A glutamine on a strand of the target, a putative salivary lipocalin from Triatominae, hydrogen-bonds to the backbone of a loop in a 79-residue minibinder. Around it lie hydrophobic side chains, a glycine-rich loop and several charges. All structures and outcomes here come from a structure prediction model rather than measurement, and real binding may differ.

Target: MNTVLIILGTIAFAFAEQPPTVQECLNLTAKANFEPQNYFKGVWYLSYIKYADPTGICRVSKLDTLSDGSVQKKTYGYTESGKGTDFFHVNCNGTLKSGGAIVSFHCEQSGNEGGEPIKFEMDGKVLETDYNNFSVYYICYKSGENLKENFLVASRHKGGEVTDDSKIAETLKTHGQYLDKFVSNKNVICKDHPDF

Starting binder: MERTPAETAAAVAEAAAYYRALGRDSRESLREQLAATDDADERRAIILRSLSQLIVPDDVLNLTAEEIRLFVELVNRER

The two are predicted to dock like this:
């Protein structure tokens, strides 16, 4: 039934290509003079993503720096179906590199009341941030034998609002990326996780 | 590419691990959608869309027709 496919929410996003399988991660220039203590704390709300997936664009990440200097990143998102809202979680622990602008994560992902979590490895690279409003970052992650990538824009403001799209677009352009090709959460009202 | 029985079993077991990692509502939704059709191409699309809620490798996305059939049997047994 084509109606079921329409309800799965792929139409609500301009259905973009899945994250590509790549031969190697891009060697992008990370943000200079990065301040990890101002970045790896508090909450980041997803604002834009280059390659959409079925989990949607309403992702929220809480970051903590642990006493040993490692980073803990807890992310939730959700999908909606005829059964209701189904939250998923990605929990990562990361080792900082290059002054903290590059982080090597070990991650686990699962849904609410899911069984054994699925583990994966992911590198995150901060390309630009002002710490208090926006972040532009690149991820390269291993899924089985496949290396995949994405570009993301996150906001400190609930709902993923950003106040300087032109600065974000300029940053992305220096890395060969175009913000108008990204999936945006503008005009999307995101549900909060009840226990996050 | 021709899969051996061992490779078929491993691919189904890997897909099952991703299925079990889905949330309860997503697992139930997947089961209901699979029960509503016996068309192999439609079942493939349902499986791909549902499991892609997680970060999945390409092998999980490229199950053979036999592997899809075995996966559906596994899902039905694990109600």
């Amino acid at each position: 039934m084509n109606t079921v496919l329409i309800i799965l929410g792929t139409i609500a996003f301009a259905f973009a290509e899945q994250p590509p399988t790549v031969q190697e991660c891009l060697n992008l220039t990370a943000k200079a003079n990065f301040e990890p203590q101002n970045y790896f704390k508090g909450v980041w709300y997803l604002s834009y993503i280059k390659y959409a997936d079925p989990t949607g664009i309403c992702r929220v990440s809480k970051l903590d720096t642990l006493s040993d200097g490692s980073v803990q990143k807890k992310t939730y998102g959700y999908t909606e179906s005829g059964k209701g809202t189904d939250f998923f979680h990605v929990n990562c622990n990361g080792t900082l590199k290059s002054g903290g602008a590059i982080v090597s994560f070990h991650c686990e992902q699962s849904g609410n009341e899911g069984g054994e979590p699925i583990k994966f490895e992911m590198d995150g690279k901060v390309l630009e941030t002002d710490y208090n409003n926006f972040s532009v970052y690149y991820i390269c992650y291993k899924s089985g034998e496949n290396l995949k990538e994405n570009f993301l824009v996150a906001s400190r403001h609930k709902g993923g609002e950003v106040t300087d799209d032109s600065k974000i677009a300029e940053t992305l352009k220096t890395h060969g990326q175009y913000l108008d090709k990204f999936v945006s959460n503008k005009n999307v009202i995101c549900k909060d996780h009840p226990d996050f | 590419m021709e899969r051996t029985p061992a490779e078929t079993a491993a691919a189904v077991a890997e897909a099952a691990a991703y299925y079990r990692a889905l949330g309860r509502d997503s697992r139930e939704s997947l089961r209901e959608q699979l029960a509503a059709t016996d068309d192999a191409d439609e079942r493939r699309a349902i499986i791909l869309r549902s499991l892609s809620q997680l970060i999945v490798p390409d092998d999980v996305l490229n199950l053979t027709a036999e592997e899809i059939r075995l996966f559906v049997e596994l899902v039905n047994r694990e109600r």

That glutamine is target Q109. Below, residues belong to the binder unless marked as the target's, and each design is compared with the incumbent, the best so far.

## Design 1: R24→H

R24, in helix 2, forms a salt bridge with target E113 and a backbone hydrogen bond with target N112. Histidine is predicted to be tolerated, and the start remains the incumbent. The backbone bond moves to target E113 and the salt bridge disappears, suggesting that this charge pair contributes little.

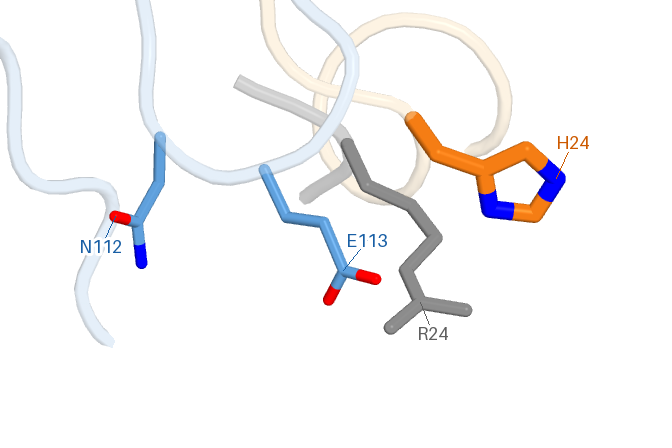
R24→H beside target N112 and E113, with the old side chain gray, the new one orange and target residues blue. Here and below, any dashes link polar atoms that lie close in one sampled model; a bond that most other predictions lack is treated as absent in the text.

## Design 2: S26→M

S26, also in helix 2, hydrogen-bonds to target D86 through side chain and backbone. This swap is predicted to be harmless but is not kept. Methionine rests against target D86, perhaps making up for the lost bonds.

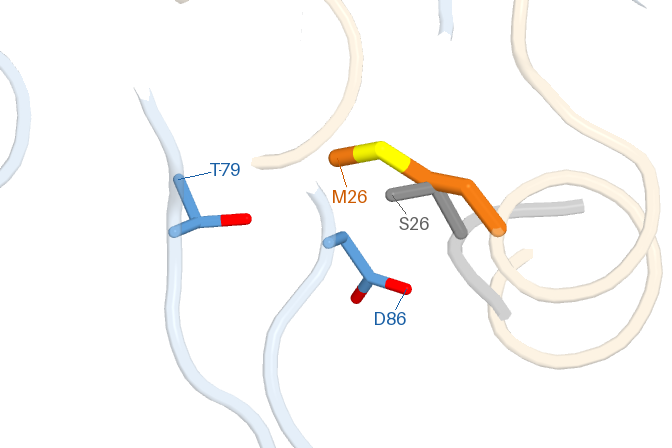
S26→M with target T79 and D86.

## Design 3: S26→K

The same partner of target D86 becomes lysine. The result is computed to be highly unfavorable, and the binder cannot be placed reliably. Since methionine fits, the charge is a likelier culprit than the length, although no contacts confirm this.

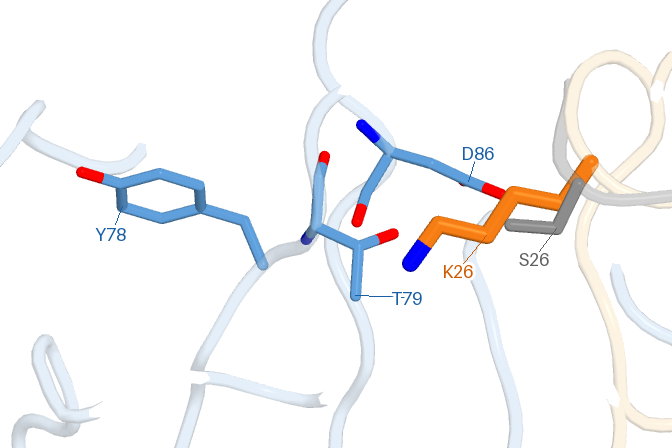
S26→K laid onto the earlier pose, with target Y78, T79 and D86.

## Design 4: Q53→G

Q53, in the loop after helix 3, lies against target T79 and hydrogen-bonds to it. The modelled interaction gets stronger, making this the incumbent. Glycine only grazes target T79 and F88, so its small size or backbone freedom may be worth more than the bond.

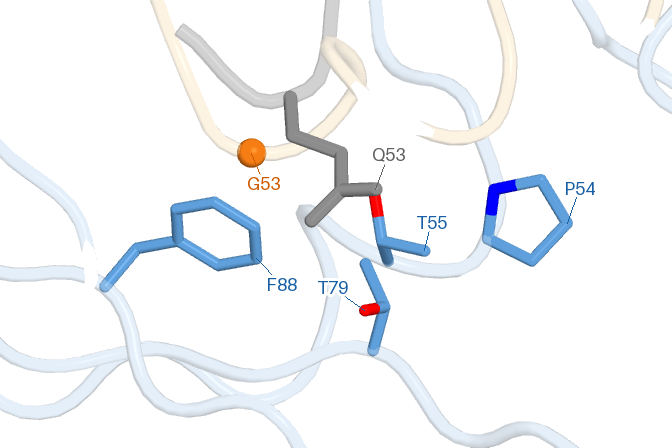
Q53→G with target P54, T55, T79 and F88.

## Design 5: L22→E

Loop residue L22 brushes target G111, G114 and G115. Glutamate brings a large predicted loss, with no dependable pose to interpret. A charge may be costly where leucine offered a nonpolar surface.

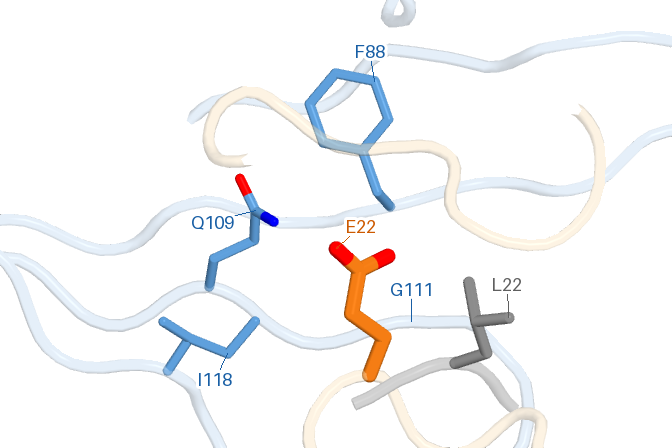
L22→E with target F88, Q109, G111 and I118.

## Design 6: L54→K

Loop residue L54 sits against target Q109 and S110. Lysine is predicted to be very damaging. The binder shifts, setting K54 against target F88 and Q109, where it probably lacks a compensating negative charge.

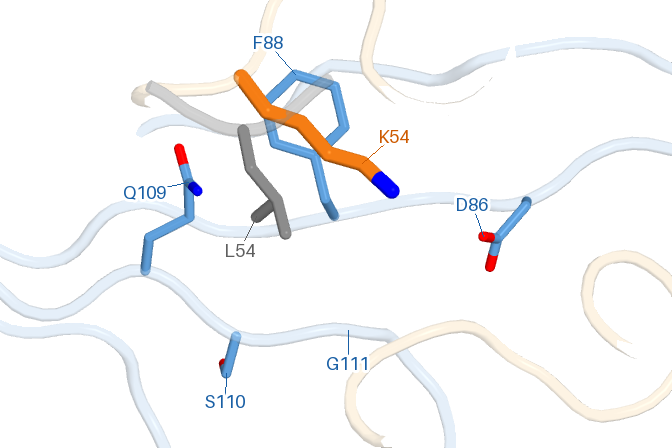
L54→K with target D86, F88, Q109 and S110.

## Design 7: L48→Y/R49→T

In helix 3, L48 has no lasting target contact and R49 just reaches target L8. The pair is computed to be favorable and joins G53 in the incumbent. In a shifted pose, Y48 meets target I6 and P54 and hydrogen-bonds to target Q18, while T49 contacts target T79 and forms a backbone hydrogen bond with it. An aromatic ring suits a proline surface, but neither swap can be credited alone.

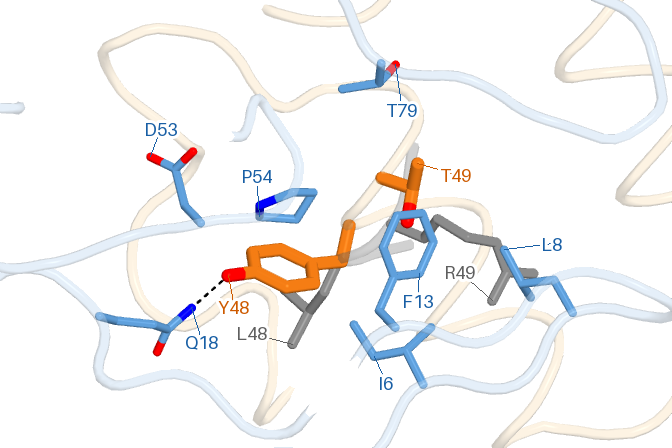
L48→Y/R49→T with target I6, L8, Q18, P54 and T79.

## Design 8: G53→Q

G53, now skimming target D53, T55, F88 and Q109, reverts to glutamine. The modelled interaction gets weaker. Q53 hydrogen-bonds to target T79 and Q109, but the binder moves and Y48 loses target Q18 and P54. The local bonds seem to cost a better fit elsewhere.

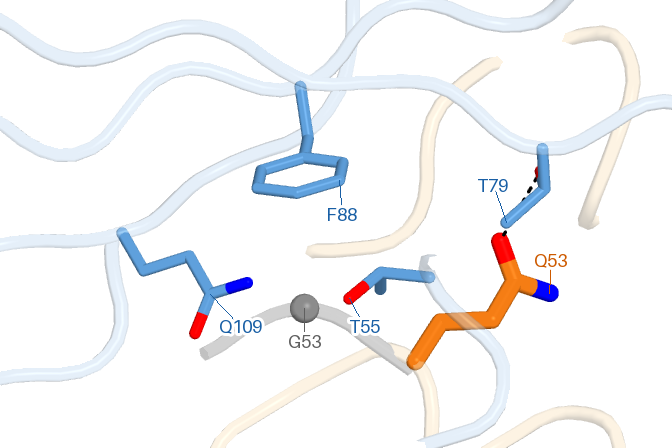
G53→Q with target T55, T79, F88 and Q109.

## Design 9: D25→N

D25, in helix 2, has no stable target partner in the incumbent. Asparagine is predicted to be severely harmful. It hydrogen-bonds to target T85 and D86 in an altered pose that separates Y48 from target P54. Removing the negative charge may let helix 2 approach target D86 at the expense of helix 3.

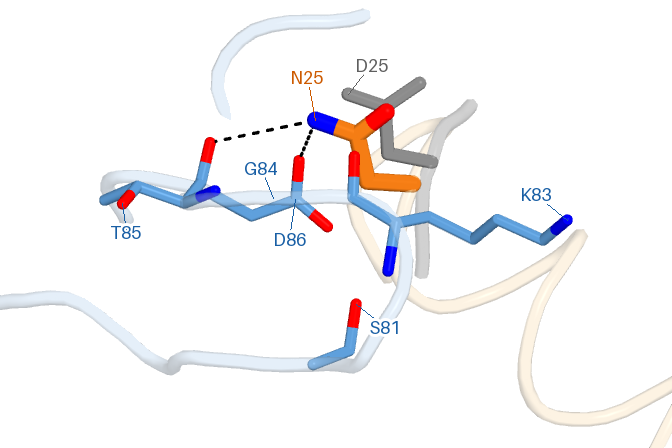
D25→N with target K83, G84, T85 and D86, the old binder laid onto the new pose.

## Design 10: G53→Q/V56→L

Both loop residues make only glancing contacts, G53 around target F88 and V56 with target S143. A large predicted loss follows. The pose changes, Q53 leans on target F88, and L56 hardly engages. Glutamine alone costs less, so leucine probably adds to the damage.

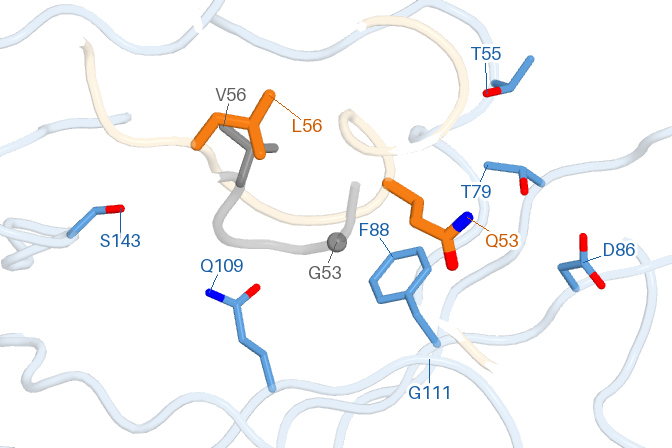
G53→Q/V56→L with target T79, F88, Q109 and S143.

## Design 11: A21→F

A21, in helix 1, bonds backbone to backbone with target G111 and G115. With phenylalanine, the modelled interaction gets much weaker. The ring spreads over target Q109, S110, G111, G115 and I118, but those backbone bonds vanish and L54 leaves target F120. Bulk appears to wedge this close approach open.

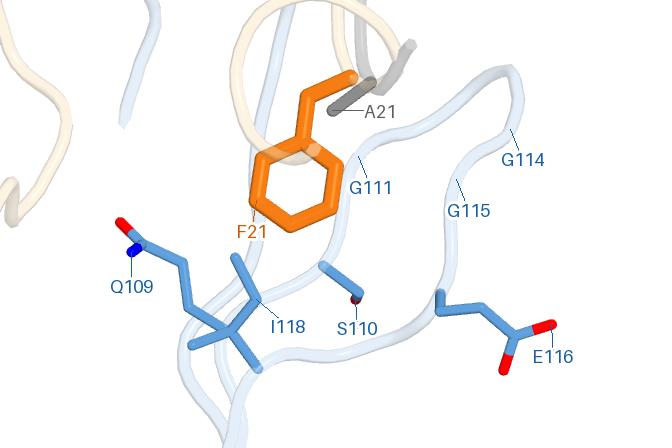
A21→F with target Q109, S110, G111, G115 and I118, the old binder laid onto the new pose.

## Design 12: Y18→H

Y18, in helix 1, rests on target I118. The swap is computed to be unfavorable. Histidine keeps the contact, but its smaller, more polar ring is presumably a poorer match for isoleucine.

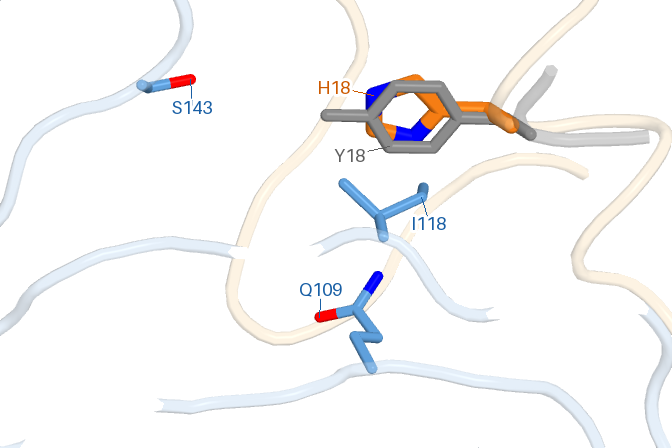
Y18→H with target Q109, I118 and S143.

## Design 13: G53→Y

Tyrosine replaces the glycine that skims target T55 and F88. It is predicted to be highly damaging. The ring contacts target T55 and T79, while the displaced binder loses the contact of Y48 with target P54. As with glutamine, a side chain here seems to obstruct the preferred pose.

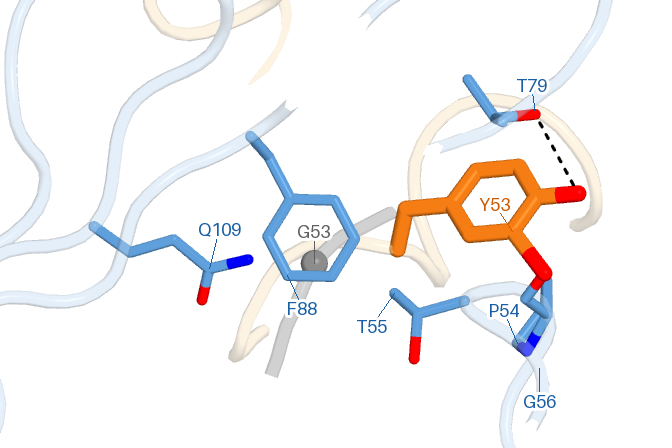
G53→Y with target P54, T55, T79, F88 and Q109.

## Design 14: L30→M

L30, in helix 2, makes no consistent contact with the target. Methionine gives a predicted loss. It makes no such contact either, yet the pose shifts. Its contacts offer no explanation, though altered packing within the binder is possible.

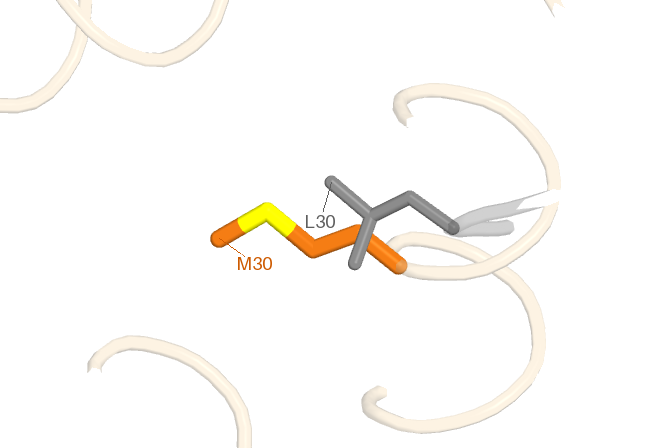
L30→M, with no target residue close enough to draw.

## Design 15: R27→Q

R27, in the same helix, also lacks a regular target partner. Glutamine is predicted to be advantageous and enters the incumbent. It gains no lasting contact, and T49 loses its backbone bond to target T79, so the interface does not explain the improvement.

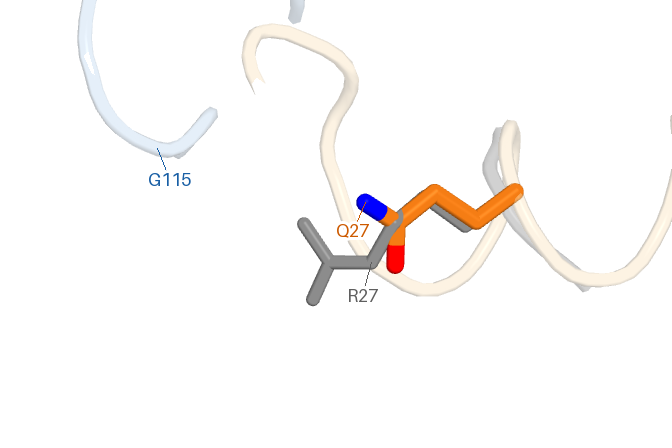
R27→Q with target G115.

## Design 16: A21→L

In this incumbent, A21 retains its backbone bond with target G111. Leucine is predicted to be harmful. It touches target Q109, S110, G115 and I118, but that bond goes, as does the one between R20 and target G115. Crowding is again the likely cause.

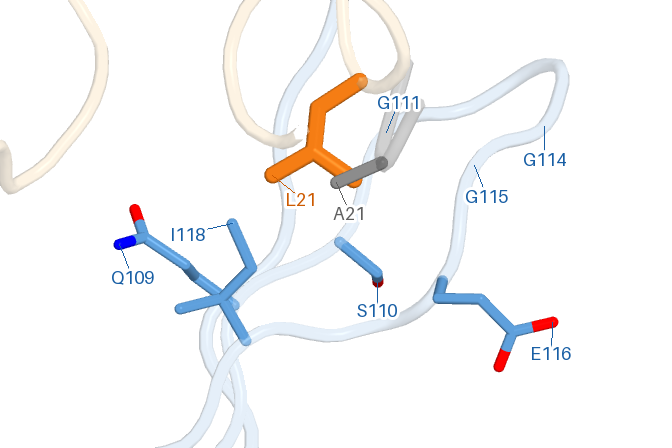
A21→L with target Q109, S110, G111, G115 and I118.

## Design 17: A21→V

Valine replaces the alanine bonded to target G111. The outcome is computed to be strongly unfavorable. V21 meets target S110 and I118, and the same backbone bonds disappear. Valine is smaller than leucine yet fares worse, suggesting that branching near the backbone, awkward in a helix, matters alongside size.

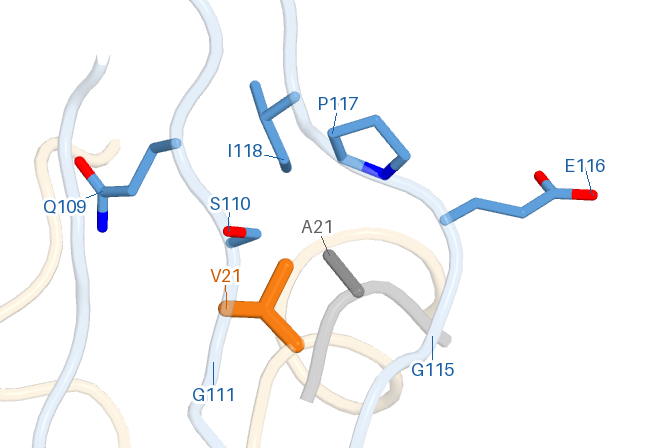
A21→V with target S110, G111, G115 and I118.

The best design overall carries R27→Q/L48→Y/R49→T/Q53→G. Its modelled interface is confident, and its predicted gain over the start is large.

Final binder: MERTPAETAAAVAEAAAYYRALGRDSQESLREQLAATDDADERRAIIYTSLSGLIVPDDVLNLTAEEIRLFVELVNRER

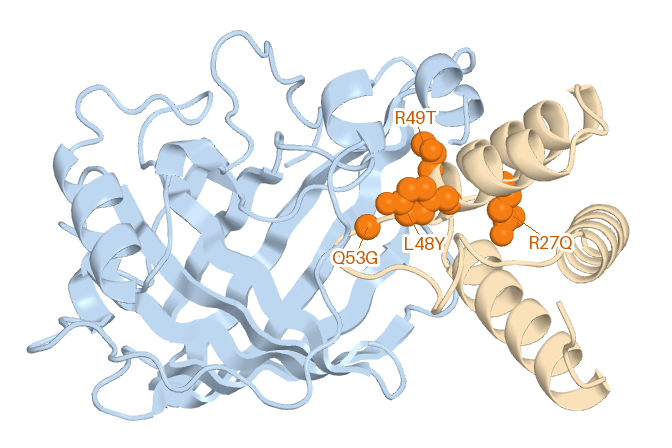
The final complex, with the target pale blue, the binder pale orange and side chains that differ from the start as orange spheres.

The predictions favor a binder whose loop hydrogen-bonds through its backbone to target Q109 and supplies hydrophobic side chains: L54 for target V90, F120 and M122, and I55 for target I118, F120 and Y141. Helix 1 does best with tyrosine at 18 against target I118 and alanine at 21, which appears to let the backbone reach target G111 and G115. Glycine is preferred at 53, with Y48 and T49 together covering target P54 and T79. On helix 2, S26 and E32 provide polar partners for target D86 and K83, and glutamine is favored at 27 for unclear reasons.

The predictions argue against larger side chains at 21 or 53, glutamate at 22, lysine at 26 or 54, and even the conservative D25→N and L30→M. Here, a swap that adds local contacts often fares worse when it also moves the rest of the binder.